Biochemist: The target is cytidylate kinase from Bacillota: MSKKVITIAREYGSGGRLIAQKVAEKLGIVYYDNEVIDLAAKEMGFDVDVIRKVSEEKSSGFMYSLSSSAFTLPLNDQVYTMQSKIIRHLASYDACIIVSGCADYILEDFDNVLKVFIHAPLESRIRRVKEDYKENHSDLKKYVVKKDKTRSNYYNYYTTKKWGRLKNFDLTINSDLGINEAADIISKLYLEGKF

The starting nanobody, numbered sequentially along its chain, is: ELQLVESGGGLVQAGGSLTVSCAASGFRIFQYNMGWSRQAPGKERELVAYISFLGNTKYEDTVKGRFTISRDNAKNTLYLQMNSLKPEDTAMYYCARLSLYRRGEDYWGQGTQVTVSG

Computed backbone of the complex, before any changes:
């Protein structure tokens, strides 16, 4: 049986990462959030920049070749391409949870991927950002909306789909129902569902 | 339960070679950043070899070119091949699982002693 993977996309402040943590605990599998994936993607690009700087002294041929190819693309496209490779790599090894906004599209040709989107009312998301994430911005509502706009623009550009559209996912959950409750539903579908 | 069990340490003449192993249980080593740390008497513990979940490797300068970290997914085992050993490589060697989300080591084993006589 092929390895099962869960992808979680979410609105900013909806608690998608918290839900992913709970699901990971319940299932005994690892999760990779957007920060880990982005850091790995930037490290690949940063390693390319470091290799270029060092290759005025000496170089790794493979990494130098990747650097040469990447220079023909805009930086955002290079980052997306590296993120896609990382996500596909992670999905190929063992069961895991991938918390990333484009993973549903990147893995659409994979079998055994449960695609989840987490949302919540704007006021709930603002409250979580303020009280749980302890972020202090001059206009939290504008900040949260801008974060989602950025996610939407990125997703729409690279996937040619519409961000947050129901048909992109196997399951959409309002996290105001409860973080633990959402995690229970996802875990049950992972273990017992067909996807 | 999570466990990391190191083995393969011993006494080696300077210039010699040694491979230490780390058997992992309770998690998959290919899903984490892994490393080898060492601690010599009276010194602080230092990370000497690193392998990312993507398979990228990095080495501390004093071991670069002499040490090679590797892993075997089927055996769920991490390795450190140490060549051209020097007396200053004498230390307790620890297999470490590195945090994905914070800096530092999440887990490490009890270690295996490597002693290089001159």
């Amino acid at each position: 049986m092929s390895k099962k993977v869960i992808t979680i996309a979410r609105e900013y402040g909806s608690g998608g990462r918290l839900i992913a943590q709970k699901v990971a605990e319940k299932l005994g599998i690892v999760y990779y959030d957007n920060e880990v994936i982005d850091l790995a993607a930037k490290e690949m690009g940063f390693d390319v920049d470091v290799i270029r700087k060092v290759s005025e002294e000496k170089s790794s041929g493979f990494m130098y070749s990747l650097s040469s190819s990447a220079f023909t693309l805009p930086l955002n496209d290079q980052v997306y391409t590296m993120q896609s490779k990382i996500i596909r790599h992670l999905a190929s090894y063992d069961a895991c949870i991938i918390v990333s906004g484009c993973a549903d599209y990147i893995l659409e040709d994979f079998d055994n991927v449960l695609k989840v989107f987490i949302h919540a009312p704007l006021e709930s998301r603002i409250r979580r950002v303020k009280e749980d994430y302890k972020e202090n911005h001059s206009d939290l509502k504008k900040y949260v909306v801008k974060k989602d706009k950025t996610r939407s623009n990125y997703y729409n550009y690279y996937t040619t789909k519409k961000w947050g559209r129901l048909k992109n996912f196997d399951l959409t959950i309002n996290s105001d129902l409860g973080i633990n409750e959402a995690a229970d539903i996802i875990s049950k579908l992972y273990l017992e569902g067909k996807f | 339960e999570l466990q990391l069990v190191e083995s393969g340490g011993g006494l080696v003449q300077a210039g010699g070679s040694l491979t230490v192993s780390c058997a992992a249980s309770g998690f998959r080593i290919f899903q984490y950043n892994m490393g080898w740390s060492r601690q010599a008497p009276g010194k602080e513990r230092e990370l000497v070899a690193y392998i990312s979940f993507l398979g990228n490797t990095k080495y501390e300068d004093t071991v670069k070119g002499r040490f090679t970290i590797s892993r075997d997914n089927a055996k769920n085992t991490l390795y450190l091949q140490m060549n051209s050993l020097k007396p200053e490589d004498t230390a307790m060697y620890y297999c470490a699982r590195l945090s994905l989300y914070r800096r530092g080591e999440d887990y490490w084993g009890q270690g295996t002693q490597v002693t290089v006589s001159g």

Structural biologist: Every structure and outcome here is computed rather than measured.

Biochemist: What does p.Phe53Leu do in the binder's CDR2?

Structural biologist: Phe53 rests against target Val36 and Leu90. Predicted affinity falls sharply, and no reliable binding pose emerges. Leucine is still hydrophobic but may be too small for this patch.

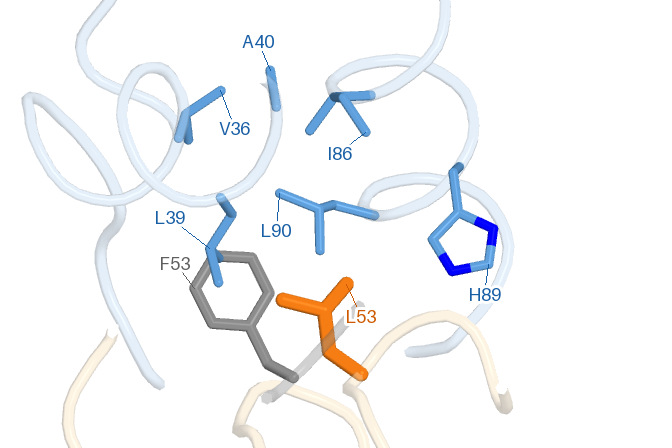
The p.Phe53Leu site, with the old side chain gray, the new orange, and target residues including Val36 and Leu90 blue. Here and below, any dashes link polar atoms that lie close in one sampled model; the discussion ignores those that don't recur across predictions.

Biochemist: And p.Arg28Gly, in CDR1?

Structural biologist: Arg28 only grazes target Asp94. The variant ranks far worse than the start and cannot be confidently placed. So light a contact hardly explains that; lost charge attraction or a floppier loop might.

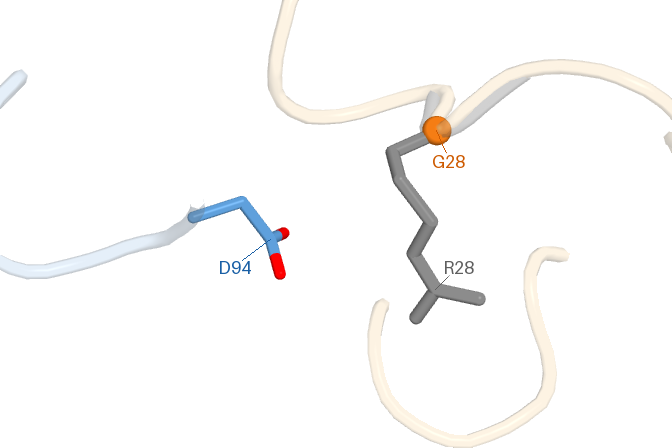
The p.Arg28Gly variant overlaid on the earlier pose, beside target Asp94.

Biochemist: What about p.Leu100Asp, in CDR3?

Structural biologist: Leu100 lies against target Tyr32. The predicted effect is strongly negative, leaving the pose uncertain. Burying a carboxylate against that ring is probably costly.

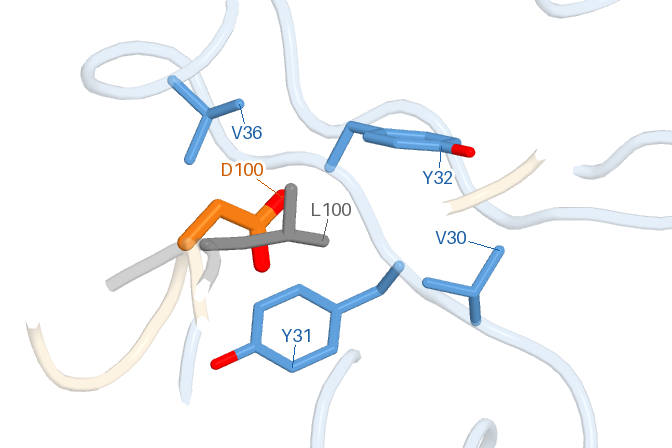
The p.Leu100Asp variant on the earlier pose, near target Tyr32 and Val36.

Biochemist: And p.Leu100Tyr at the same position?

Structural biologist: This replaces the same contact with target Tyr32 and is computed to be highly unfavorable, with no dependable pose. Together, the two substitutions suggest a need for a nonpolar side chain of moderate size.

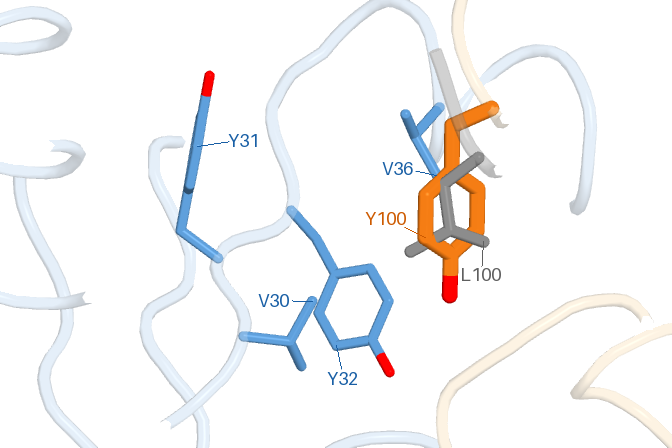
The p.Leu100Tyr site beside target Tyr32 and Val36.

Biochemist: Next door, how does p.Tyr101Arg fare?

Structural biologist: Tyr101 touches target Tyr31, Asp33 and Val36, hydrogen-bonding to the backbone of the first two. Predicted affinity rises, making this the running best. Arginine keeps the Tyr31 and Val36 interactions and forms a salt bridge with Asp33, the likely source of the gain. Elsewhere, binder Tyr50 now hydrogen-bonds to target Glu43, and binder Leu100 reaches target Val36.

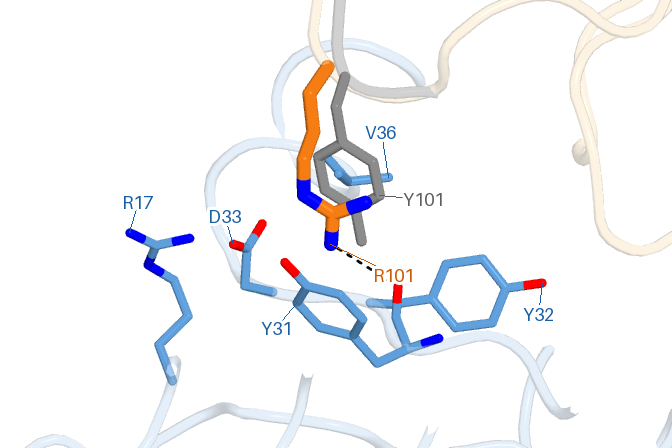
The p.Tyr101Arg site with target Tyr31, Asp33 and Val36.

Biochemist: What happens on adding p.Leu54Met in CDR2?

Structural biologist: In the running best, Leu54 meets target Ala40, Met44 and Ile86, all in helices. The design ranks better, so the mutation stays. Methionine contacts target Met44, Ile86 and His89; its longer, flexible chain may fit more comfortably. Binder Phe53 gains a backbone hydrogen bond to His89 and binder Arg28 settles against target Asp94, while binder Gln31 and Asn73 lose touch with target Tyr93.

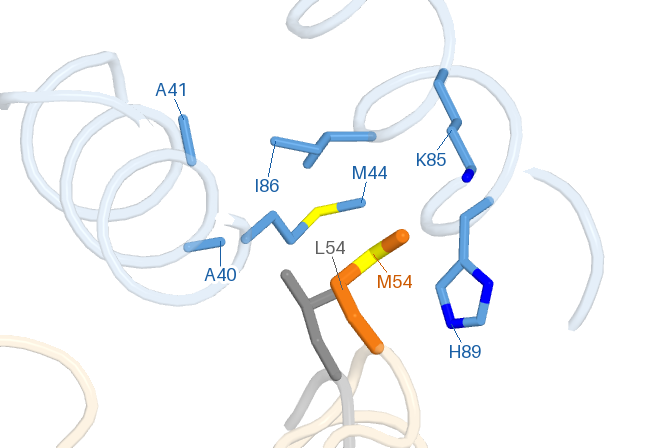
The p.Leu54Met site among target Met44, Ile86 and His89.

Biochemist: How about p.Phe30Ile + p.Met54Leu + p.Arg101Phe?

Structural biologist: Phe30, in CDR1, leans on target Tyr93, Met54 occupies the helical patch, and Arg101 pairs with target Asp33, though near the like-charged target Arg17. Predicted affinity falls steeply, without a trustworthy pose. Removing both earlier gains is a plausible cause, but the mutations are not separated.

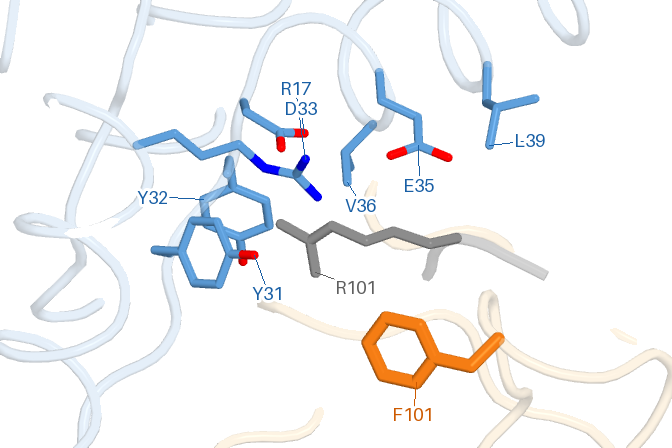
The p.Arg101Phe mutation overlaid on the earlier pose, near target Arg17 and Asp33.

Biochemist: What does p.Phe53Asn do?

Structural biologist: Phe53 now covers target Val36, Ala40 and Leu90. The variant ranks far worse than the running best, with no convincing placement. A small polar amide presumably cannot replace a broad ring on this nonpolar surface.

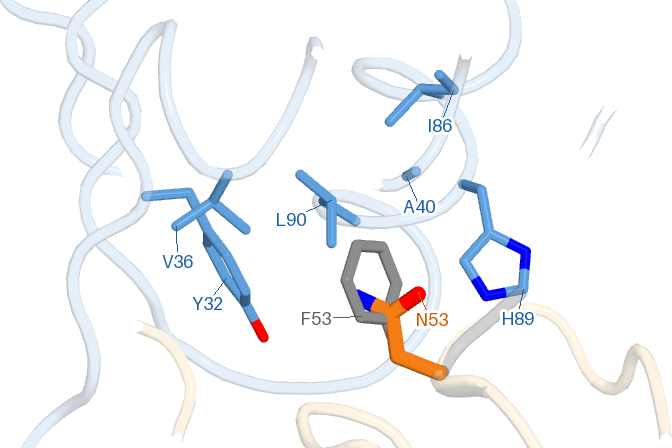
The p.Phe53Asn variant on the earlier pose, by target Val36, Ala40 and Leu90.

Biochemist: And p.Met54Asn?

Structural biologist: Met54 nestles against target Met44, Ile86 and His89. The predicted effect is strongly negative, and the pose is unresolved. Asparagine probably lacks the hydrophobic surface that leucine and methionine both offer.

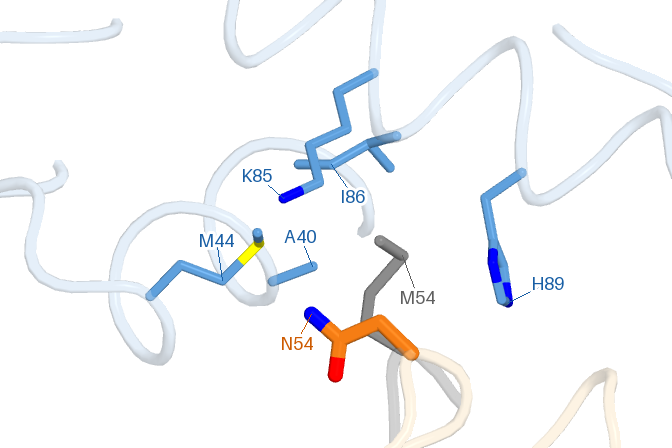
The p.Met54Asn variant on the earlier pose, by target Met44, Ile86 and His89.

Biochemist: What comes of p.Phe30Tyr + p.Arg101Tyr + p.Arg102Pro?

Structural biologist: Phe30 touches target Tyr93, Arg101 bridges to target Asp33, and Arg102 has no consistent partner. The combination is computed to be very unfavorable. The pose shifts: binder Tyr30 still meets Tyr93 and Pro102 reaches target Glu35, but binder Gln31 loses its packing against target Asp94. Tyr101 keeps the hydrogen bond to target Tyr31 without the salt bridge, which may account for part of the loss.

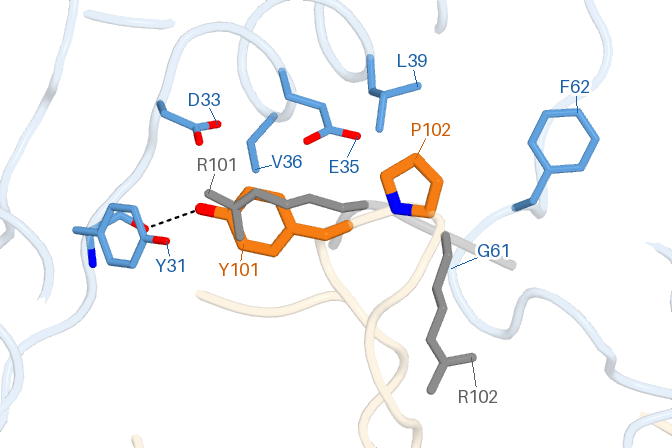
The p.Arg101Tyr + p.Arg102Pro sites near target Asp33 and Glu35, with the old binder overlaid on the new pose.

Biochemist: And p.Phe30Ile + p.Met54Leu + p.Arg101Thr?

Structural biologist: The old residues engage target Tyr93, the patch around Ile86, and Asp33, respectively. Predicted affinity falls a long way, and no pose is reliable. Short, neutral threonine cannot form the salt bridge, though the other mutations may contribute.

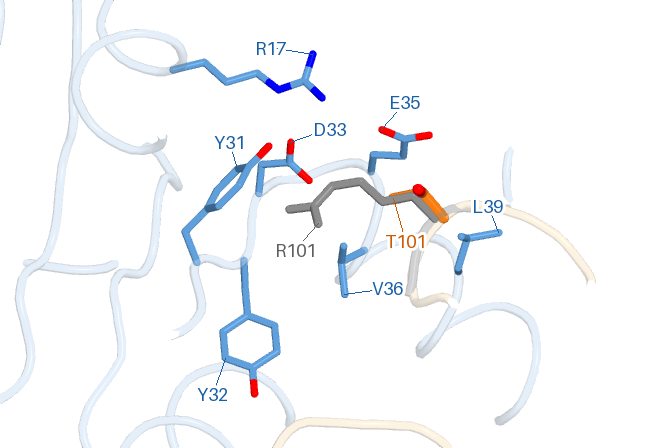
The p.Arg101Thr mutation on the earlier pose, near target Tyr31 and Asp33.

Biochemist: How does p.Phe53Leu behave in the current running best?

Structural biologist: The ring spans target Val36, Ala40 and Leu90. With leucine, the design ranks worse. It retains Leu90 and the backbone hydrogen bond to target His89 but loses Val36 and Ala40, again suggesting that size matters here.

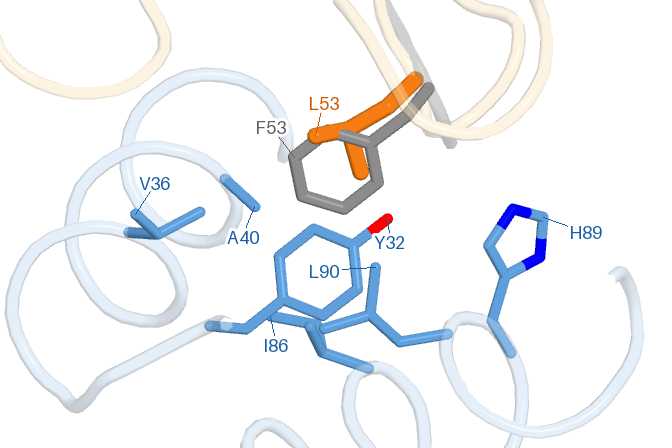
The p.Phe53Leu site with target Val36, Ala40, His89 and Leu90.

Biochemist: What about p.Arg28Phe + p.Phe30Met + p.Tyr50Lys?

Structural biologist: Arg28 now forms a salt bridge with target Asp94, Phe30 contacts target Tyr93, and Tyr50, in CDR2, hydrogen-bonds to target Glu43. The predicted effect is heavily negative, with no credible pose. Lysine could in principle pair with Glu43, but disturbing all these sites together may cost too much.

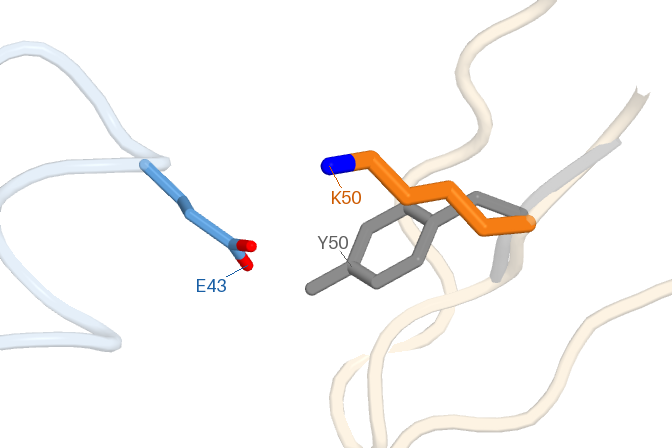
The p.Tyr50Lys mutation overlaid on the earlier pose, beside target Glu43.

Biochemist: And p.Tyr32Ile, in CDR1?

Structural biologist: Binder Tyr32 sits against target Val30. Predicted affinity is essentially unchanged, and the running best keeps tyrosine. Isoleucine makes no lasting target contact, so that packing seems to contribute little.

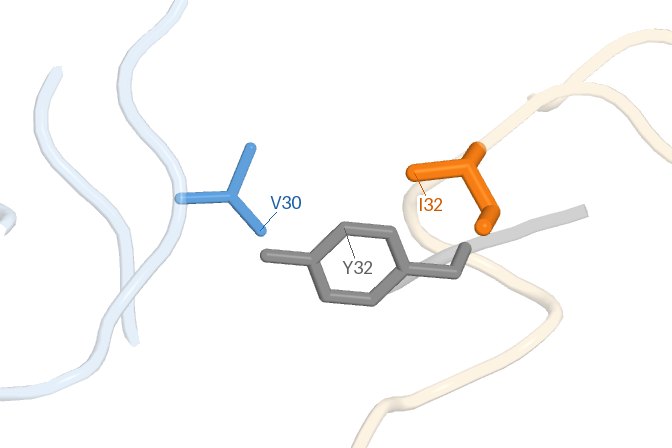
The p.Tyr32Ile site beside target Val30.

Biochemist: How does the trial of p.Phe30Ile + p.Asn56Val + p.Arg102Pro go?

Structural biologist: Phe30 rests on target Tyr93, Asn56 in CDR2 just brushes target Met44, and Arg102 lacks a steady partner. The combination ranks better and becomes the running best. Ile30 preserves the Tyr93 contact, Val56 fits against target Glu43 and Met44, and Pro102 skims target Glu35 and Leu39, while binder Arg101 lets go of Glu35. Valine's added nonpolar packing is a plausible explanation, but no mutation is isolated.

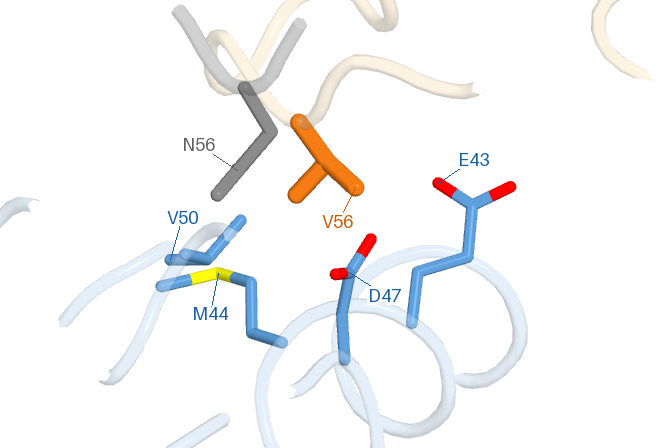
The p.Asn56Val site with target Glu43 and Met44.

Biochemist: What does p.Arg101Asn do to that design?

Structural biologist: Arg101 contacts target Tyr31 and Val36 and pairs with Asp33. The mutation is computed to be unfavorable. Asparagine scarcely reaches Tyr31, the pose shifts, and binder Gln31 loses its hydrogen bond to the backbone of target Asp94. Both length and charge probably count.

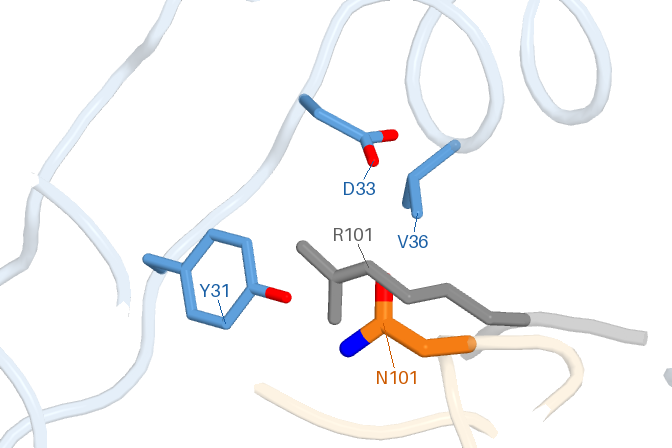
The p.Arg101Asn site near target Tyr31, Asp33 and Val36, with the old binder overlaid on the new pose.

Biochemist: Which design is best overall?

Structural biologist: The one carrying p.Phe30Ile + p.Leu54Met + p.Asn56Val + p.Tyr101Arg + p.Arg102Pro. It ranks far better than the start and has a confidently predicted interface: ELQLVESGGGLVQAGGSLTVSCAASGFRIIQYNMGWSRQAPGKERELVAYISFMGVTKYEDTVKGRFTISRDNAKNTLYLQMNSLKPEDTAMYYCARLSLRPRGEDYWGQGTQVTVSG

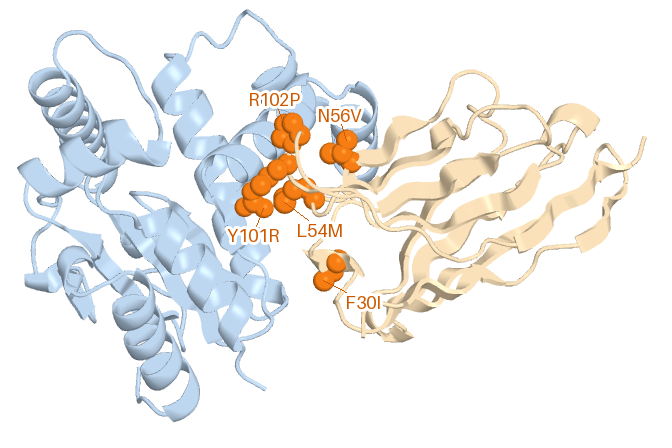
The whole final complex, with the target pale blue, the binder pale orange, and side chains that differ from the start as orange spheres.

Biochemist: So what does this target want from a binder?

Structural biologist: The predictions favor hydrophobic CDR2 side chains against the target's helices: a broad ring at 53 over Val36, Ala40 and Leu90, and methionine at 54 against Met44, Ile86 and His89. In CDR3, they favor leucine at 100 against target Tyr32 and Val36, and long, positive arginine at 101 to pair with target Asp33.

Binder Arg28 appears worth keeping opposite target Asp94. Binder Gln31 hydrogen-bonds to the target's backbone and Tyr50 to target Glu43, though neither is tested alone. Binder Ile30, Val56 and Pro102 are favored as a set, and position 32 tolerates isoleucine.

The predictions disfavor shrinking 53, putting asparagine at 53 or 54, aspartate or tyrosine at 100, or glycine at 28, and giving up the reach and charge of 101.